# Side-chain swaps on a nanobody against a bacterial target

The target, a cysteine-rich secretory family protein from Anseongella ginsenosidimutans, or possibly one domain of it: MEQQVVQLVNKYRRSKGLSPLRTDPAMQQEAERHSLNMARGRIPLSHNGFEGRIRNVREKTGVKGRSGENVAEGYKTAREVVDAWIRSPGHRKHMLGAFDLTGVGIVRSRNGNLYFTQLFIAVKYNSK

The starting nanobody: EVQLVESGGGLVQAGGSLRLSCVASGITSLSPHMAWYRQPPGNERDWVATILGERLNYADSVKGRFTVSRDNAKNTLYLQMNSLEPEDTATYYCWDNEYQIWGQGTLVTVSS

The two are predicted to dock like this:
Amino acid sequence: MEQQVVQLVNKYRRSKGLSPLRTDPAMQQEAERHSLNMARGRIPLSHNGFEGRIRNVREKTGVKGRSGENVAEGYKTAREVVDAWIRSPGHRKHMLGAFDLTGVGIVRSRNGNLYFTQLFIAVKYNSK
Amino acid sequence: EVQLVESGGGLVQAGGSLRLSCVASGITSLSPHMAWYRQPPGNERDWVATILGERLNYADSVKGRFTVSRDNAKNTLYLQMNSLEPEDTATYYCWDNEYQIWGQGTLVTVSS
């Protein structure tokens, strides 16, 4: 499912003339950890801890560019979550952002609900 | 077709050294963004080190003991591992971010 989310996001990006995002294994692990924390009730559905996740990503990738995050709960398929993000202007902005690397983490809660996190980062540095 | 093959793993005593090789085939030069990961028995794959162009980054647990280098003439990425500890026991994997591929891994066992 995680690979399917990246493939669908890249299909959408291609339809807008954008380059595909490449999955980074460290970003996938960070996204999975956040989805796990939400799925276990340790934190609410939120961006809580985003700064720390991006710090870890930057250490592991050596990349220092702009970053973004999409989260969701309750969708059953990759297509459903991606379609929902496309319909949401804030989430769509990240999907179409000037990013290069991504990672998707999907964890099922005890109640059977899926929690989704997608991280985005640009390889290029922004001055200031 | 691009492929990565790791080698150089084996059994070594604590305090010893090993050099791992990751040979890339099907390309004319190594990708600028590559990494080493390791998977300890029964655990998830953990990040070890990254090379991005000339920039090198290491996990805290291996800093000062492990060094990444490349030999572009041989299309080979190296991981020099010194002062090995039993906790370094794992299957070591090479990752190429440009081609989105893993090598098959090489096993390192560090005995006390």

The target site combined a loop at Arg22–Asp24, a helix beginning at Pro25, and a helix end running from Arg58 to Thr61 into Gly62 and Val63. Leu101 and Tyr125 lay nearby. All swaps are in the nanobody, numbered sequentially rather than by an antibody scheme. Every structure and effect below was computed, not measured.

## T50S, R55A and Q100G

The predicted effect of T50S, R55A and Q100G was strongly negative. Thr50 and Gln100 had hydrogen-bonded to the target backbone at Lys60 and Thr23, while Arg55 made only glancing contact. With all three shortened, the mutant could not be placed reliably.

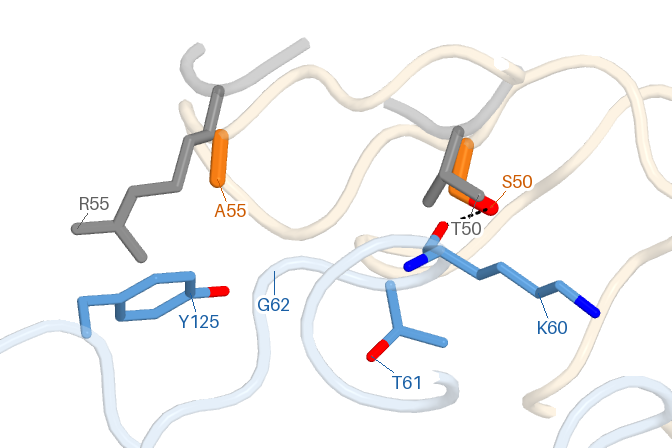
T50S and R55A near target Lys60, Thr61 and Gly62, with old side chains gray, new ones orange and target residues blue. Only one of the repeated predictions is pictured each time, with dashes for its possible hydrogen bonds; the text follows the consensus of the predictions, so the two can differ.

## N97G

N97G was predicted to be highly deleterious. Asn97 in CDR3 had hydrogen-bonded to target Arg22, and the mutant had no dependable binding mode. Glycine removes the side chain and frees the backbone, so it may have loosened the loop.

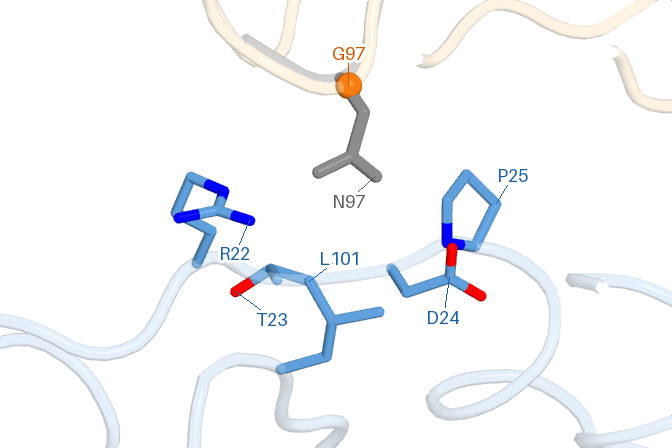
N97G beside target Arg22, Thr23 and Asp24.

## W95Y

W95Y left predicted binding essentially unchanged. Like tryptophan, tyrosine rested against target Pro25, and it added a hydrogen bond to the Thr23 backbone. Either ring apparently suited the proline, and the parent sequence kept Trp95.

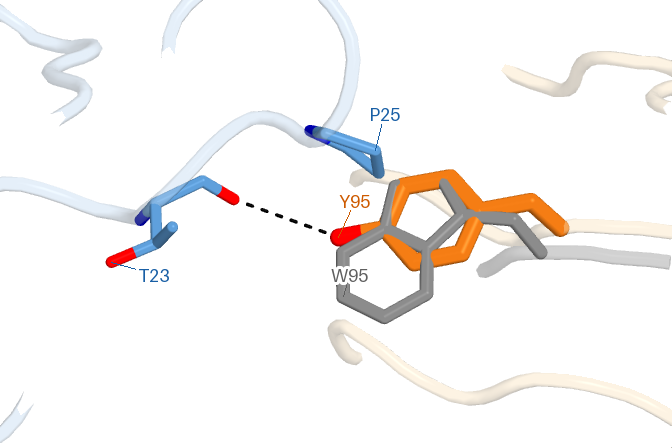
W95Y with target Thr23 and Pro25.

## T50E, L52P and N57W

With T50E, L52P and N57W in CDR2, predicted affinity was much lower. Thr50 had bonded to the target's Lys60 backbone and Leu52 had leaned on its Val63, but the mutant found no convincing fit. A new charge, a rigid proline or a bulky ring could each have been responsible.

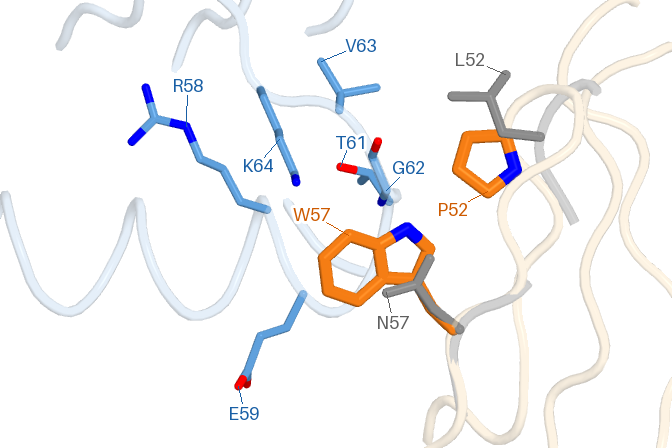
N57W and L52P laid onto the parent's pose, near target Glu59, Gly62 and Val63.

## L52Q, E98L and Q100Y

The mutant carrying L52Q, E98L and Q100Y underperformed badly in silico. It replaced the leucine against target Val63, a glutamate grazing Arg22 and the glutamine bonded to the Thr23 backbone. The resulting complex was too uncertain to interpret.

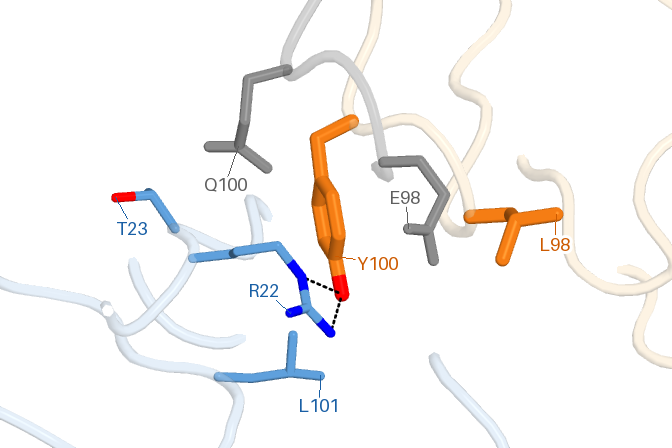
Q100Y and E98L near target Arg22 and Thr23.

## H33F, T50D and N97R

Predicted binding was sharply reduced by H33F, T50D and N97R. The old residues had contacted target Leu101, Lys60 and Arg22, respectively, and no reliable arrangement replaced them. An arginine facing Arg22 might have been repelled, though the swaps cannot be separated.

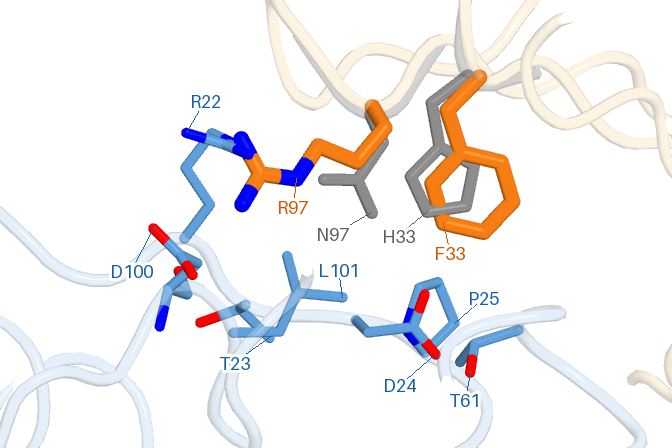
N97R and H33F laid onto the parent's pose, near target Arg22, Asp24 and Leu101.

## P32I, H33Y and R55Y

P32I, H33Y and R55Y were together predicted to be beneficial. In CDR1, Ile32 reached target Tyr125, where proline had made no lasting contact. Tyr33 traded histidine's contact with target Leu101 for a hydrogen bond to Asp24 and a seat against Thr61. In CDR2, Tyr55 lay over target Thr61 and Gly62 and bonded to the Glu59 backbone, whereas arginine had only skimmed the surface.

Tyrosine can both cover a surface and bond to its exposed polar groups, which may explain the gain. This mutant became the parent sequence.

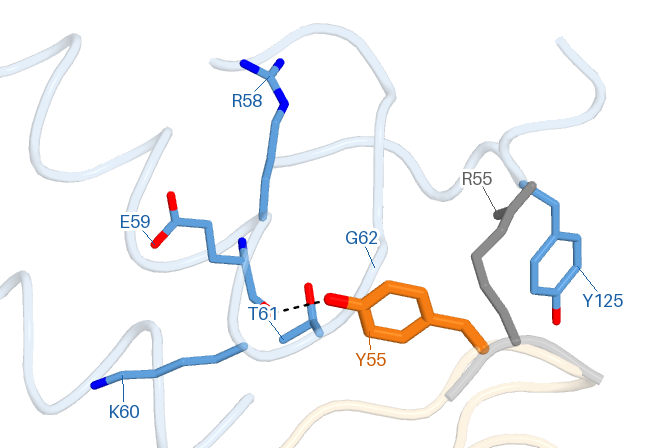
R55Y beside target Glu59, Thr61 and Gly62.

## G53D

G53D was predicted to be neutral. Glycine had made no consistent contact and aspartate merely brushed target Asn126, suggesting a position at the rim of the site. The swap was not kept.

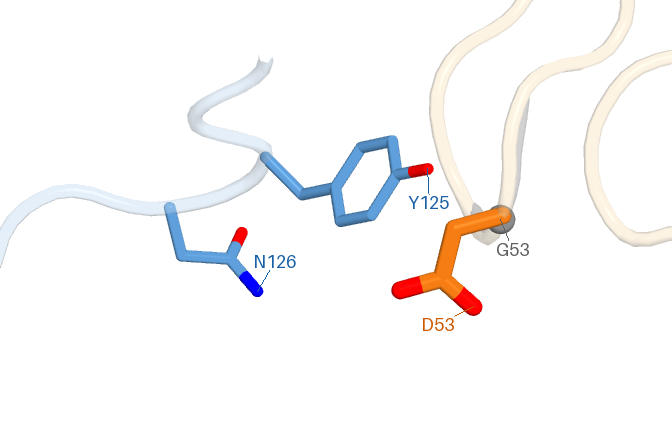
G53D near target Tyr125 and Asn126.

## N57G, N97S and E98T

Predicted affinity was higher with N57G, N97S and E98T. The two asparagines gave up hydrogen bonds to the target backbone at Glu59 and Thr23, and position 98 still only grazed Arg22. Framework Trp47 gained contact with target Glu59, but nanobody Asp60 also approached that like charge. These contacts do not readily explain the gain. All three swaps entered the parent sequence.

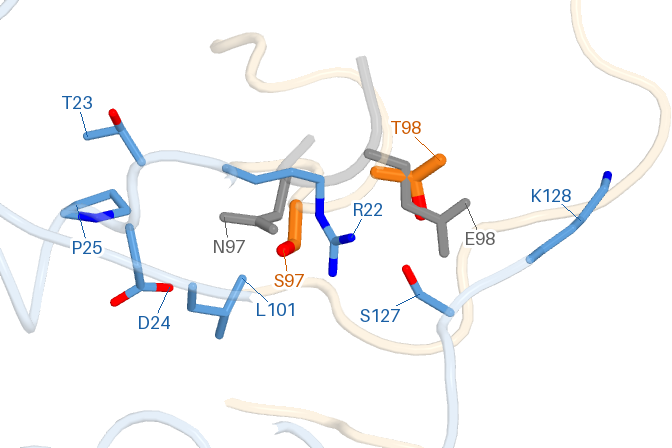
N97S and E98T near target Arg22, Thr23 and Leu101.

## Y33N, L52M and W95A

Combining Y33N, L52M and W95A had a large negative predicted effect. Leu52 had been only loosely engaged, but Tyr33 had covered target Asp24 and Thr61, and Trp95 had covered Pro25. Losing both rings plausibly explains why the mutant had no well-defined position.

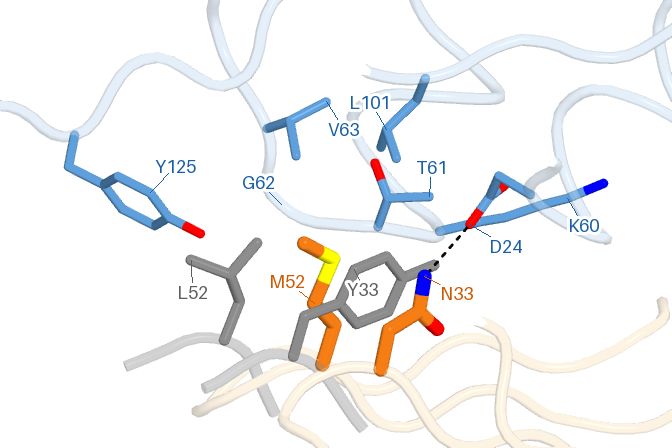
Y33N and L52M near target Asp24, Thr61 and Val63.

## L52V, Y58R and T98D

L52V, Y58R and T98D greatly lowered predicted affinity, leaving no trustworthy complex. All three original residues had touched the target only lightly, so lost contacts offer little explanation. The new charges or a change in loop shape may have contributed.

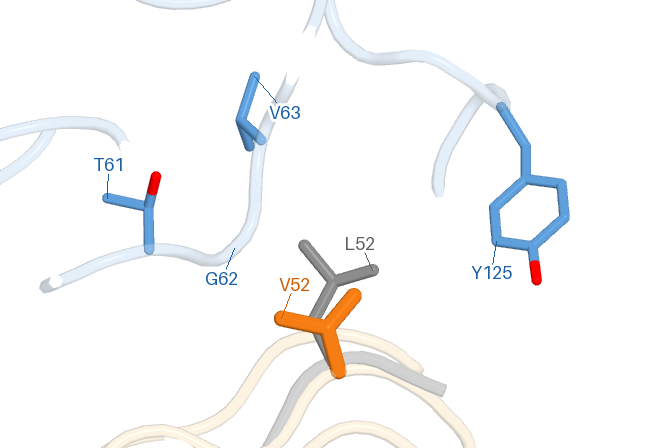
L52V laid onto the parent's pose, near target Thr61, Gly62, Val63 and Tyr125.

## L52T

L52T outperformed the parent sequence in silico. Where leucine had hovered over the target, threonine hydrogen-bonded to the Thr61 backbone and nestled against Gly62 and Tyr125. Nanobody Tyr55 shifted its contact from target Thr61 to Glu59. A short side chain with a hydroxyl seemed well matched to this exposed backbone, and Thr52 was carried forward.

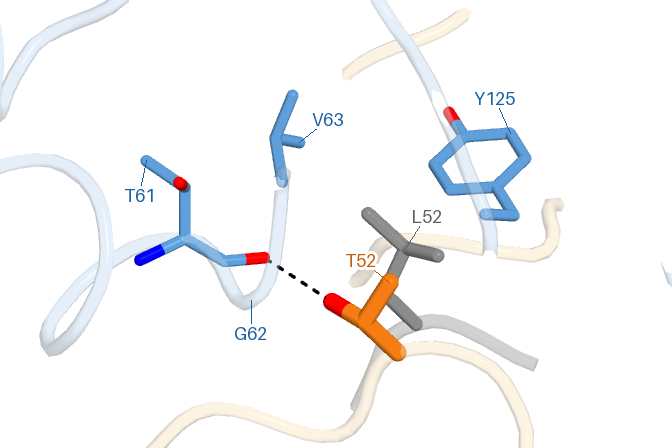
L52T among target Thr61, Gly62, Val63 and Tyr125.

## Y33R, G57S and S97T

Y33R, G57S and S97T were predicted to be strongly deleterious. Ser57 gained a hydrogen bond to the target's Glu59 backbone, and Thr97 gained one to Asp24. Arg33, however, lost tyrosine's bond to Asp24 and its close fit against Thr61 and Tyr125. The new bonds probably could not compensate for the missing ring.

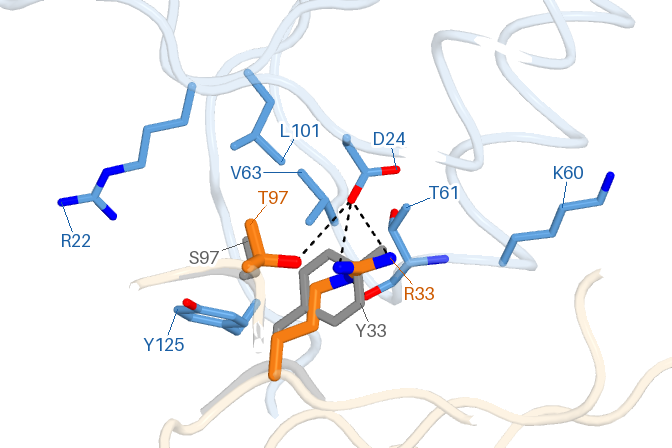
Y33R and S97T near target Arg22, Asp24, Thr61 and Leu101.

## T52L, Y55R and S97F

Predicted binding fell steeply with T52L, Y55R and S97F. The mutant lacked both CDR2 hydroxyl-bearing residues that had bonded to target Thr61 and Glu59. It also put a large ring where Ser97's backbone had bonded to target Arg22. Its placement was unresolved.

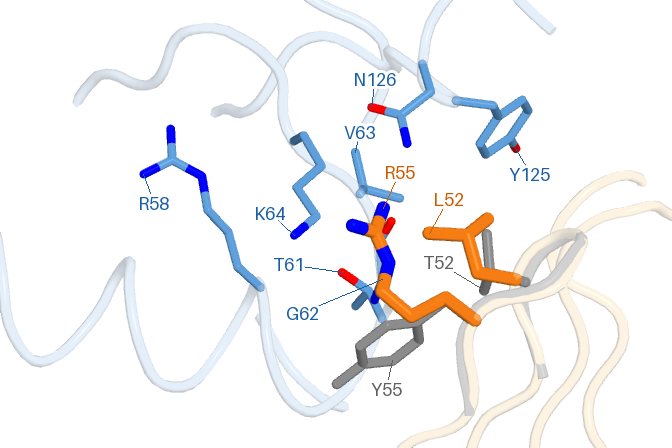
Y55R and T52L laid onto the parent's pose, near target Thr61, Gly62 and Tyr125.

## T52L, Y55K and S97N

For T52L, Y55K and S97N, predicted affinity was far lower. Leu52 and Lys55 both touched target Tyr125, but the bonds to the Thr61 and Glu59 backbone were gone. Asn97 bonded to the target's Thr23 backbone, apparently too little to offset the CDR2 losses.

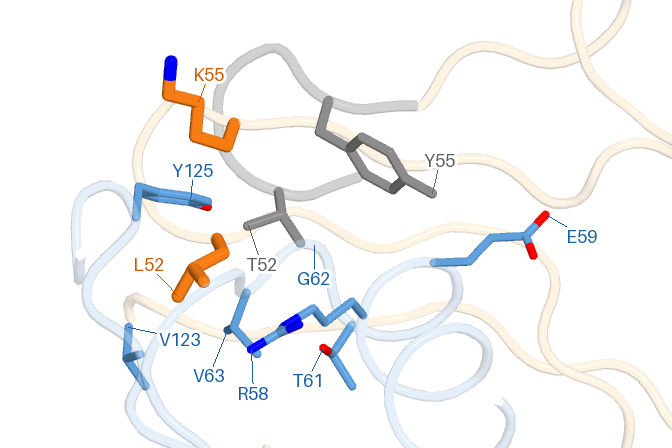
T52L and Y55K near target Glu59, Thr61, Val63 and Tyr125.

## I32P, Y55R and T98E

The I32P, Y55R and T98E mutant underperformed in silico. Pro32 still met target Tyr125, and Glu98 formed a salt bridge with Arg22. Arg55 kept contact with target Gly62 but lost tyrosine's hold on Glu59, the likeliest cost. The parent sequence stood.

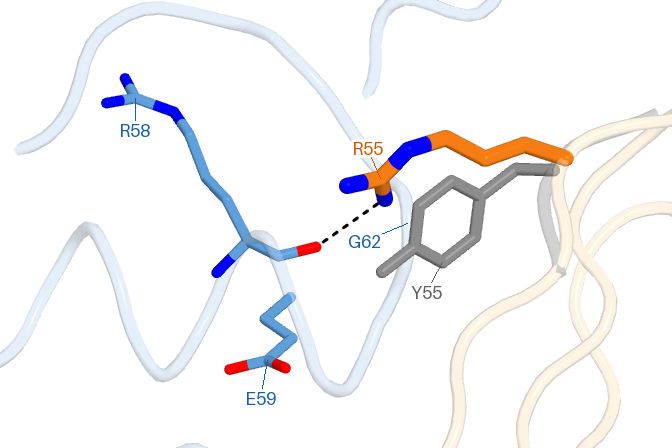
Y55R near target Arg58, Glu59 and Gly62.

## The resulting design

The best design was the L52T mutant, which also carried P32I, H33Y, R55Y, N57G, N97S and E98T. Its predicted binding was far better than at the start, with a confidently modelled interface.

Its sequence: EVQLVESGGGLVQAGGSLRLSCVASGITSLSIYMAWYRQPPGNERDWVATITGEYLGYADSVKGRFTVSRDNAKNTLYLQMNSLEPEDTATYYCWDSTYQIWGQGTLVTVSS

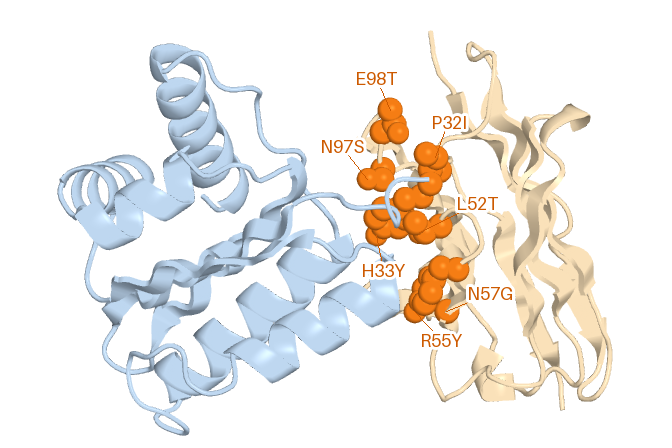
The final complex, with the target pale blue, the nanobody pale orange and changed side chains as orange spheres.

## What this target wants

The predictions favor a nanobody that hydrogen-bonds to the target's exposed backbone from Glu59 to Thr61, using Trp47, Thr50, Thr52 and Tyr55. They also favor rings at 37, 95 and 102 around target Pro25, with tryptophan or tyrosine serving at 95. Tyr33 spans target Asp24, Thr61 and Tyr125, with Ile32 alongside. A small polar Ser97 and Gln100 meet the target's Arg22–Thr23 loop.

The modelled results argue against glycine at 97 and a return to leucine at 52. Mutants that replaced Thr50, Tyr33, Tyr55 or Gln100 also fared poorly, although those swaps always came in groups. Opposite charges alone were not enough: a basic residue at 33 or 55, near the target's acidic side chains, never matched tyrosine in the predictions.